The target is a DUF433 domain-containing protein from Trichocoleus.

Target sequence: MTEIRELLNQYTELSLEVTGKVRVFKGTLVSAWFVLTLIEVGWSQEDIAKNYTSIQPEAIAALYEWCENQQNLKHALDVLRQGN

Starting antibody Fv, numbered sequentially along each chain: VH: EVQLVESGGGLVQPGGSLRLSCAASGFTVSSGSIHWVRQAPGKGLEWVARINAKFGSIRYADSVKGRFTISADTSKNTAYLQMNSLRAEDTAVYYCAKPNTEGKPLALDVWGQGTLVTVSS VL: DIQMTQSPSSLSASVGDRVTITCRASQDISQYGEDLLAWYQQKPGKAPKLLIYWASSLYSGVPSRFSGSGSGTDFTLTISSLQPEDFATYYCQQLDGGIITFGQGTKVEIK

Predicted structure:
């Protein structure tokens, strides 16, 4: 079982360039929190990947599949809030 | 063709409870989101709650948090809004709605007809 | 919380007029170059109907006389040539952090 913190460490990093310190996908300014809120409102994995091409598709896939398998998106959001 | 049908509205006294149903057809509740939006007589739209059953995500407006509970029964393809501790200001037509699943969901493209809830002594 | 303020609250116009309705967000709602804003039309006794999403994208089946524009905090719905069936109340809606907020509405009356 992959912990959400391990997944975030693999694909995301803290950024100083976004307002406050926020966790973004590596090599981008797109916050992990933002992508989770898109999943939460119903965006498909495919549509997220098509619209945010700077993010590695593997990162989107891993996060989306984690959320789908755990059926507990709230936990991922809570982890991000604790780590800011 | 996607349809949403609300039911369960009626007259209830302040402090009472009521459960609304949103029956879906042409759309699978377990694969997406259902929202509740209400409109008081002569007033504007107010978003109330959302459930995304696929990911176990629930959100409430501050005005109803702690009093209303949104849920889904995937075997009946139906979402519910349990309304407790009802107040006069909860009087409204309650709509269920869903976002467009084919695009970049932002907006609610399918709405039910609405069901009236009246909270009055 | 983001507040959405529409102007005007109501207006009267003649068939054929150009009608403009504005919606202002209390803070910038652009996210990575995308404005998560929608417009709805609601006729008396009916559920709202989606007109515009992503600030400017026309929803399927909506007449081309409707258009949306703006970014950041200021958004506009335009009806280029008002028709009798356009008598309705119009609402803007934003999405931020999984939360939906509607503007208070603008009633359009046909003279």
């Amino acid at each position: 079982m992959t912990e959400i913190r391990e997944l975030l460490n693999q694909y995301t990093e803290l950024s100083l360039e976004v307002t406050g310190k926020v966790r973004v996908f590596k090599g981008t300014l797109v916050s992990a929190w933002f992508v989770l809120t898109l999943i939460e409102v119903g965006w498909s994995q495919e549509d997220i990947a098509k619209n945010y091409t700077s993010i590695q598709p593997e990162a989107i896939a891993a996060l989306y599949e984690w959320c789908e398998n755990q059926q507990n998106l709230k936990h991922a959001l809570d982890v991000l809030r604790q780590g800011n | 063709e996607v349809q949403l049908v609300e039911s369960g509205g009626g007259l209830v006294q302040p402090g009472g409870s009521l459960r609304l149903s949103c029956a879906a057809s042409g759309f699978t509740v377990s694969s997406g989101s259902i929202h509740w939006v209400r409109q008081a007589p002569g007033k504007g739209l107010e978003w109330v709650a959302r459930i995304n059953a696929k990911f176990g995500s629930i959100r409430y407006a501050d005005s109803v948090k702690g009093r209303f509970t949104i849920s889904a029964d995937t075997s009946k393809n139906t979402a519910y809004l349990q309304m407790n501790s009802l107040r006069a200001e909860d009087t409204a037509v309650y709509y269920c709605a869903k976002p467009n699943t084919e695009g970049k969901p932002l907006a609610l493209d399918v709405w039910g007809q609405g069901t009236l809830v009246t909270v009055s002594s | 919380d983001i507040q959405m303020t529409q102007s005007p609250s109501s207006l009267s116009a003649s068939v054929g007029d150009r009608v403009t309705i504005t919606c202002r967000a209390s803070q910038d709602i652009s996210q990575y170059g995308e404005d998560l804003l929608a417009w709805y039309q609601q006729k008396p006794g009916k559920a709202p109907k989606l007109l515009i999403y992503w600030a400017s994208s026309l929803y399927s089946g909506v007449p081309s006389r409707f258009s949306g524009s703006g970014s950041g905090t200021d958004f506009t719905l335009t009806i280029s040539s008002l028709q009798p069936e356009d008598f309705a109340t119009y609402y803007c809606q934003q999405l931020d952090g999984g939360i939906i907020t509607f503007g208070q509405g603008t009633k359009v009356e046909i003279k």

Every structure and binding effect described here is a computational prediction, not a measurement.

If we swap in heavy K104->L and light G97->T, does the binder hold onto the target any differently? Yes, it is predicted to lose hold. In CDR-H3, heavy K104 lies against target W43 and N51 and hydrogen-bonds to N51, which a leucine side chain cannot do. Light G97, in CDR-L3, skims target W33, T37 and E40, where threonine may lack room. The variant has no reliable pose to test either idea, and the starting design remains the current lead.

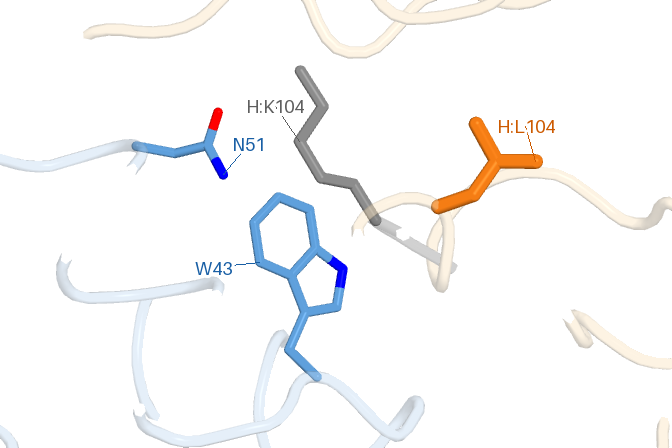
Heavy K104->L beside target W43 and N51, with the old side chain in gray, the new one in orange and target residues in blue. Throughout, dashed lines are the polar contacts of just the one model drawn; the text follows the consensus of the predictions, so the two can differ.

Is the interaction likely to be reinforced by light Y32->F and light D96->W? Yes, the prediction is that it is reinforced. In CDR-L1, light F32 gives up the tyrosine's hydrogen bonds to target S31 and its contact with L29. It rests against target V18, V30, S31 and F34, while its backbone bonds to Y52. In CDR-L3, light D96 has no lasting contact, whereas tryptophan reaches target W33 and F34. Elsewhere, light L36 meets target W43, and heavy K54 loses its salt bridge to target E68. Covering the aromatic patch plausibly helps, though neither replacement can take sole credit. Both are carried forward.

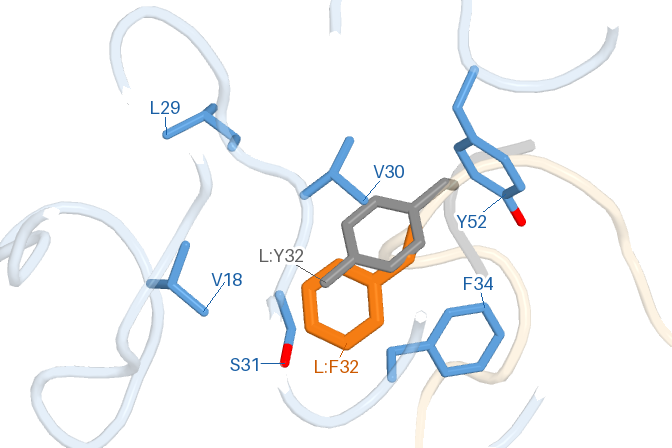
Light Y32->F among target V18, L29, V30, S31, F34 and Y52.

Should light G33->Y be avoided? Not necessarily; its predicted effect is neutral. The CDR-L1 glycine grazes target Y52, while tyrosine lies against target S31 and F34. The added contact brings no clear benefit, so the current lead keeps glycine.

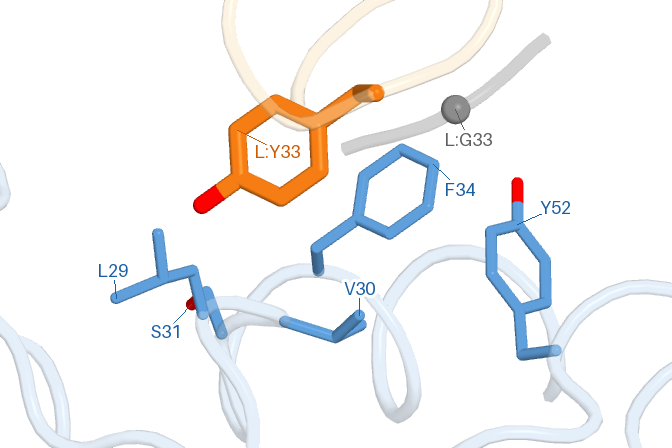
Light G33->Y near target L29, V30, S31, F34 and Y52.

Is heavy G103->D with heavy K104->F an upgrade? No, it is a large predicted downgrade. The backbone of heavy G103 hydrogen-bonds to target S44 and D47, and heavy K104 leans on target W43 and D47. The variant cannot be placed with confidence. Adding a negative charge and removing a positive one near that acidic target residue may be the trouble.

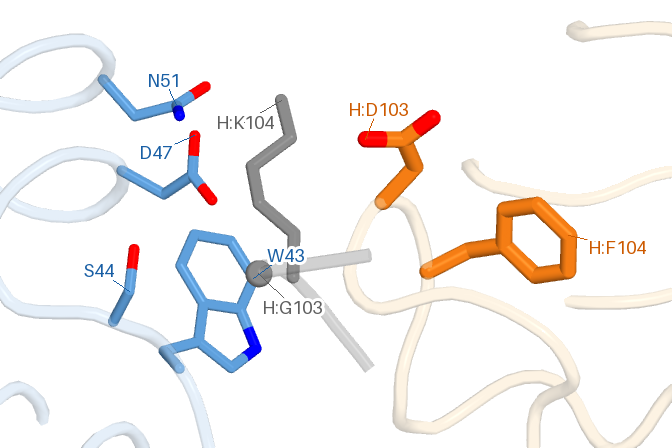
Heavy G103->D and K104->F, laid onto the earlier design's pose, with target W43, S44, D47 and N51.

Does swapping in heavy F55->M change the binder's hold? Yes, it is predicted to hold on better. This CDR-H2 phenylalanine sits among target I39, Y64, C67, E68 and L73, and methionine here keeps only C67 and E68. A flexible side chain may fit this helical surface more comfortably, but the contacts alone do not explain the gain. Methionine joins the current lead.

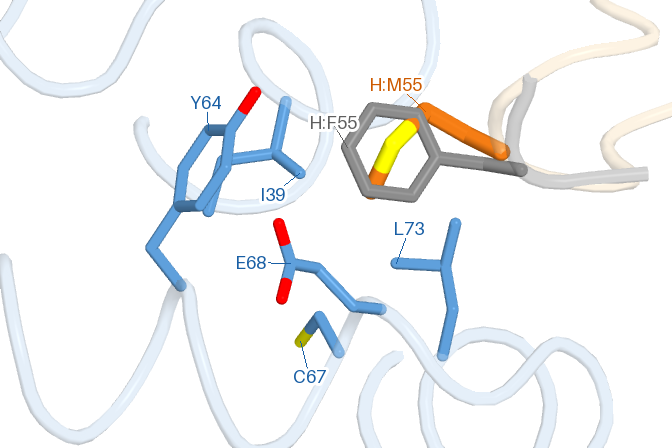
Heavy F55->M with target I39, Y64, C67, E68 and L73.

Is light G98->S likely to reinforce the interaction? No, in this design it is predicted to undermine it badly. The CDR-L3 glycine only brushes target T37, E40 and V41. Serine presses against target E40 and hydrogen-bonds to it, and light L36 picks up target F34. These apparent gains leave the loss unexplained, and the current lead stands.

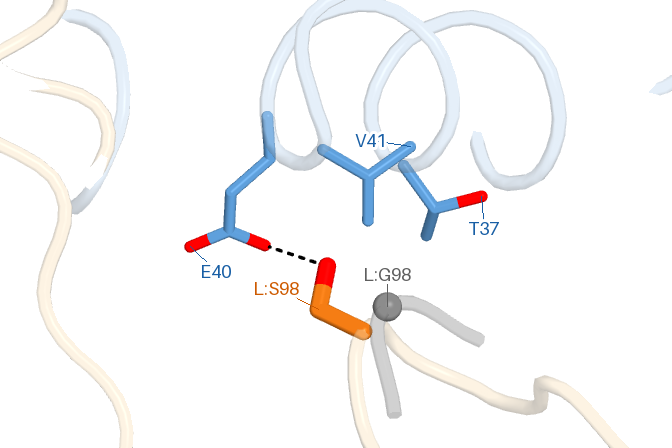
Light G98->S beside target T37, E40 and V41.

Should the combination of heavy P105->M, light E34->N and light L36->T be avoided? Yes, predicted binding drops sharply. Methionine keeps the proline's contact with target G42 and W43 but lacks its backbone hydrogen bond to W43. In CDR-L1, light T36 loses the leucine's contact with target W43, and light N34 skims only target N51, where glutamate also skims Y52. Heavy K104 lets go of target W43, D47 and N51 as well. Losses around target W43 seem to outweigh new contacts at V41 and Y64.

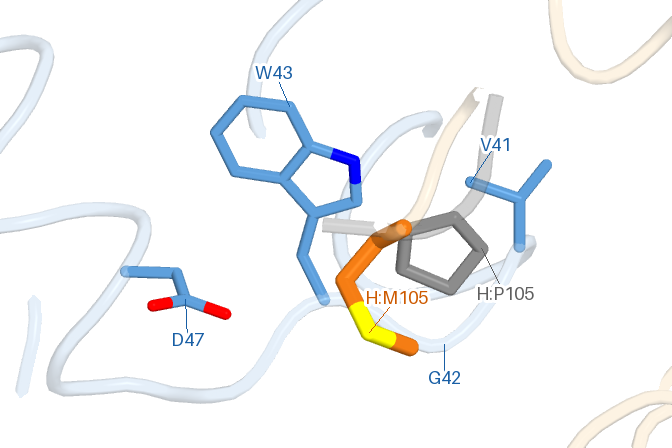
Heavy P105->M with target V41, G42, W43 and D47.

Do heavy M55->N, light F32->Y and light L95->N make an upgrade? No, they make a severe computed downgrade, with no dependable pose. In the current lead, heavy M55 meets target C67 and E68, light F32 covers the patch around target F34, and light L95 in CDR-L3 touches target V41. Each replacement makes a nonpolar contact residue more polar, which may make it costlier to bury.

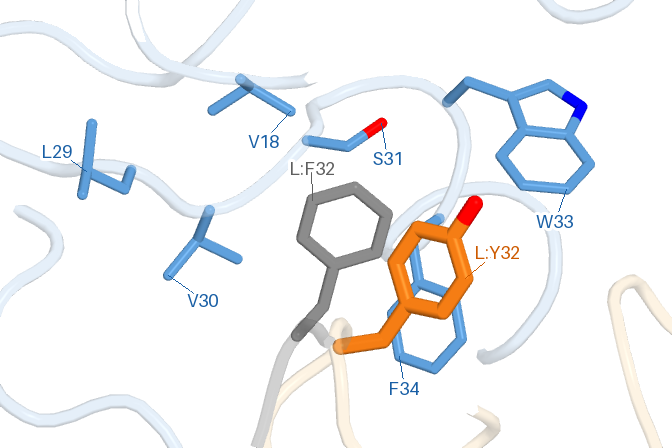
Light F32->Y, laid onto the earlier design's pose, with target V18, L29, V30, S31, W33 and F34.

With heavy M55->F, heavy P105->V and light F32->Y swapped in, does the binder hold on any differently? Yes, its modelled hold is far weaker, and its placement is uncertain. Two replacements restore starting residues, facing target C67 and F34. The other removes the proline at target G42 and W43, whose rigid ring may help shape CDR-H3. This step cannot separate their effects.

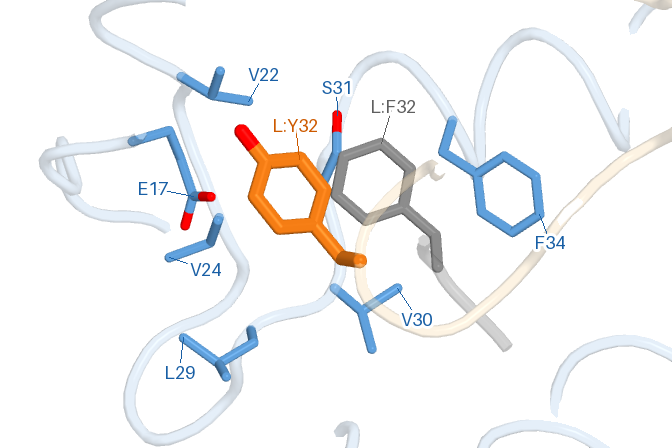
Light F32->Y with target E17, V22, V24, L29, V30, S31 and F34.

Is the interaction likely to be reinforced by heavy N52->T? No, it is expected to be greatly undermined. At this CDR-H2 position, both asparagine and threonine hydrogen-bond to the backbone of target E40, and light L36 gains contact with target F34. The contacts do not account for the drop, so keeping a hydrogen bond is no assurance that a replacement is harmless.

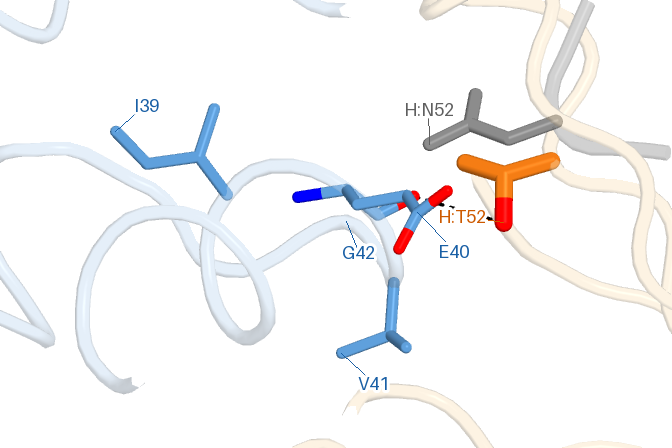
Heavy N52->T beside target I39, E40, V41 and G42.

Should pairing heavy G103->S with light G98->S be avoided? Yes, computed binding falls steeply. Light S98 again bonds to target E40, and the heavy chain adds hydrogen bonds to the target backbone at I39, E40 and V41. However, heavy S103 loses the glycine's faint contact with target D47, and neighbouring heavy K104 comes away from target W43, D47 and N51. This suggests a disturbed CDR-H3.

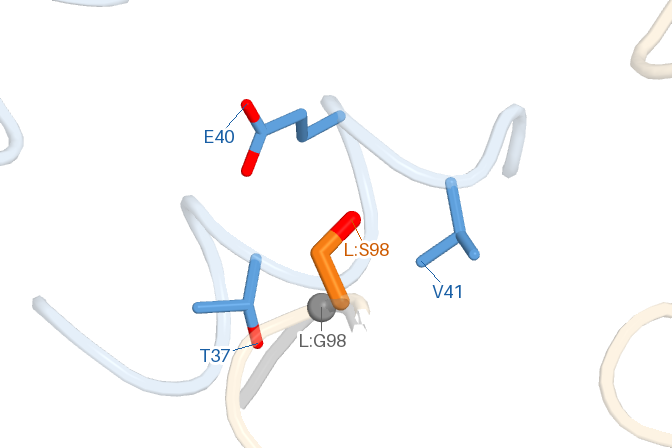
Light G98->S with target T37, E40 and V41.

Is heavy G103->S alone an upgrade? No, it is a major predicted downgrade. Serine finds no stable partner, and heavy K104 loses the same contacts, despite gains by other residues at target V41 and W43. This replacement is therefore enough to dislodge the lysine. Glycine may allow a loop shape that residues with side chains adopt poorly.

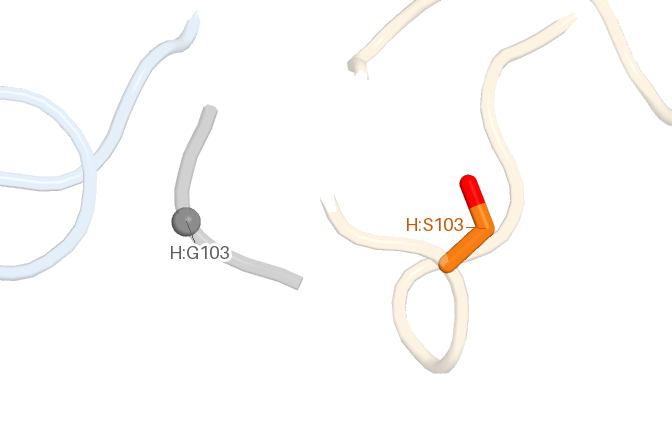
Heavy G103->S, with the old binder laid onto the new pose and no target residue close enough to draw.

If we swap in heavy K104->F, heavy P105->V and light F32->Y, does the hold change? Yes, the binder is predicted to lose much of it, and no trustworthy pose emerges. The lysine that bonds to target N51 and the proline beside target W43 both go, while a hydroxyl returns near target F34. Disruption of CDR-H3 is a plausible cause, though it is not isolated.

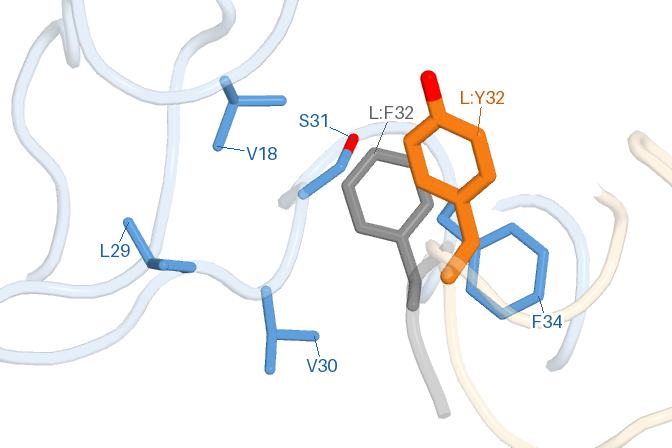
Light F32->Y, laid onto the earlier design's pose, near target V18, L29, V30, S31 and F34.

Are heavy S33->L, M55->Y and R59->H likely to reinforce the interaction? No, they are predicted to undermine it severely. Heavy S33, in CDR-H1, just reaches target V41, and heavy M55 lies against target C67 and E68, so bulkier residues may crowd both sites. Heavy R59, in CDR-H2, sits near the like charge of target R81 but forms a salt bridge with target E40, which a mostly neutral histidine would probably forfeit. Without a reliable pose, these remain guesses.

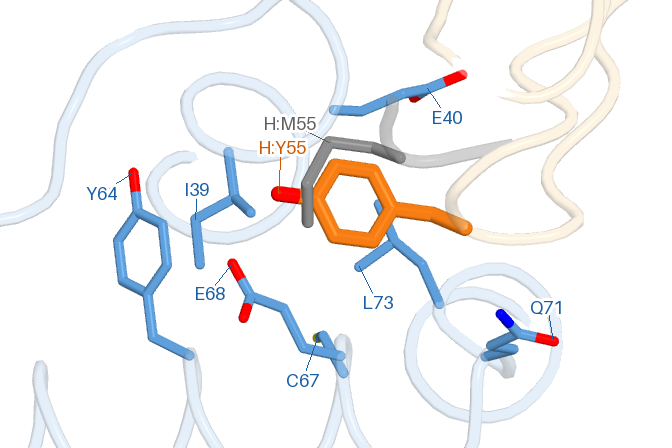
Heavy M55->Y among target I39, E40, Y64, C67, E68, Q71 and L73.

Should the combination of heavy P99->I, heavy L106->M and light G98->S be avoided? No, it boosts predicted binding. In CDR-H3, heavy P99 has no persistent contact, whereas isoleucine settles against target V41. Heavy position 106 makes no steady contact with either side chain. Light S98 bonds to target E40 and now also rests on T37. Heavy S33 and R50 gain bonds to the target backbone at V41 and E40, respectively, while heavy K104 loses only its contact with target D47. Since light G98->S fares badly alone, its effect appears to depend on the accompanying CDR-H3 changes. All three enter the current lead.

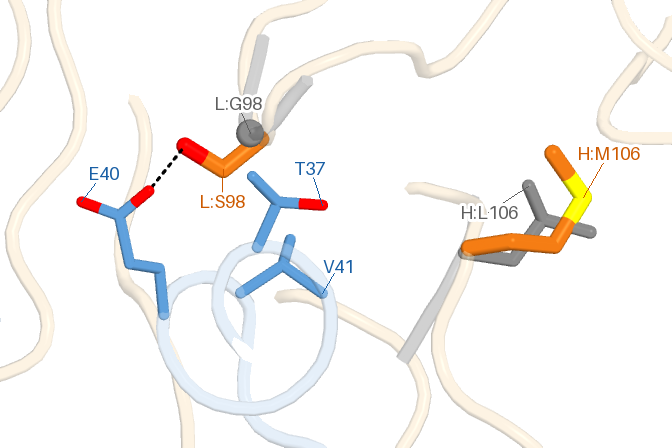
Light G98->S and heavy L106->M with target T37, E40 and V41.

Is heavy G103->S an upgrade on this new lead? No, it is again a large computed downgrade. Neither glycine nor serine steadily touches the target here, yet the binder shifts. Heavy R59 loses its salt bridge to target E40, and heavy R50 loses its bond to that residue's backbone and its contact with target V41. New contacts from heavy T101 to target G42, and from heavy M106 to target L38 and V41, apparently fail to compensate. An indirect effect through loop shape again seems likely.

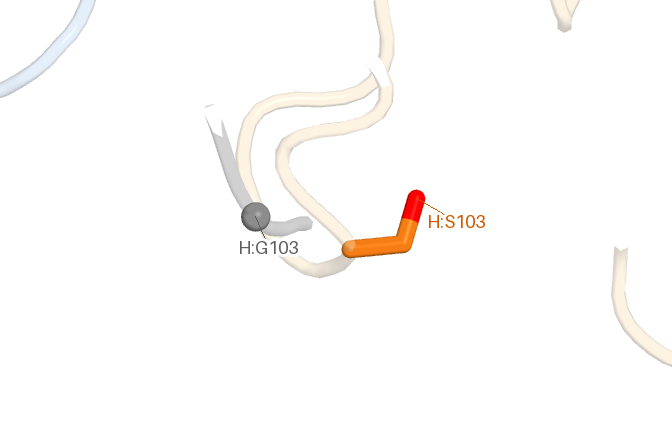
Heavy G103->S, with the old binder laid onto the new pose and no target residue near enough to show.

Does swapping in heavy T101->V with heavy G103->S change the hold? Yes, the binder is predicted to lose hold. Unlike threonine, the CDR-H3 valine touches target G42, while heavy S103 still has no steady partner. The pose shifts, with the same losses at heavy R50 and R59, although heavy K104 regains target D47. The drop is smaller than with serine alone, so valine may soften it, but neither replacement is kept.

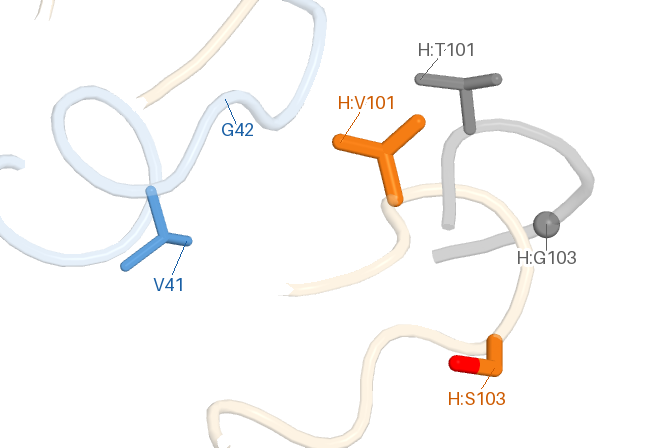
Heavy T101->V and G103->S with target V41 and G42.

The best design overall carries heavy F55->M, P99->I and L106->M with light Y32->F, D96->W and G98->S. It is predicted to bind far better than the starting design, and its modelled interface is moderately confident.

Final sequence: VH: EVQLVESGGGLVQPGGSLRLSCAASGFTVSSGSIHWVRQAPGKGLEWVARINAKMGSIRYADSVKGRFTISADTSKNTAYLQMNSLRAEDTAVYYCAKINTEGKPMALDVWGQGTLVTVSS VL: DIQMTQSPSSLSASVGDRVTITCRASQDISQFGEDLLAWYQQKPGKAPKLLIYWASSLYSGVPSRFSGSGSGTDFTLTISSLQPEDFATYYCQQLWGSIITFGQGTKVEIK

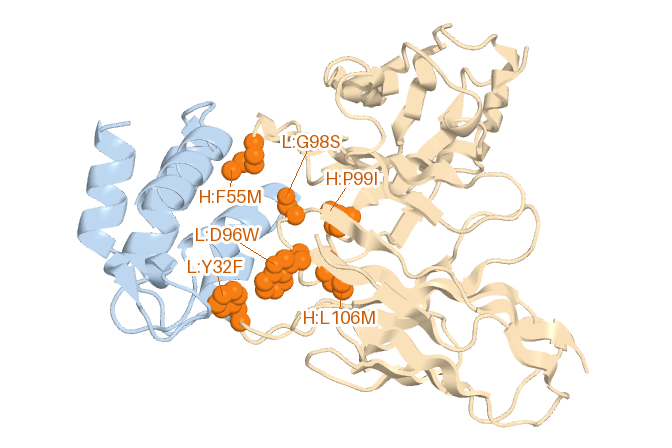
The final complex, with the target in pale blue, the binder in pale orange and side chains that differ from the start as orange spheres.

The predictions favor a binder that surrounds target E40 with charged and polar partners: salt bridges from heavy R50 and R59, hydrogen bonds from heavy S57 and light S98, and asparagine at heavy 52 to meet its backbone. Light S98 is favored only in the company of heavy I99 and M106.

Around that centre, the predictions favor nonpolar side chains. Heavy I99 and light L95 meet target V41, aromatic light F32 and W96 cover the patch around target F34, and methionine outperforms phenylalanine at heavy 55, beside target C67 and E68. Near target W43, they favor keeping heavy G103, K104 and P105 intact, since every variant that alters this stretch fares worse.

The clearest replacements to avoid are heavy G103->S and N52->T, each unfavorable alone. Combinations that add polarity at heavy 55 and light 32 and 95, or that add bulk at heavy 33 and 55 while removing heavy R59, are also predicted to bind much less well, though no single member can be blamed.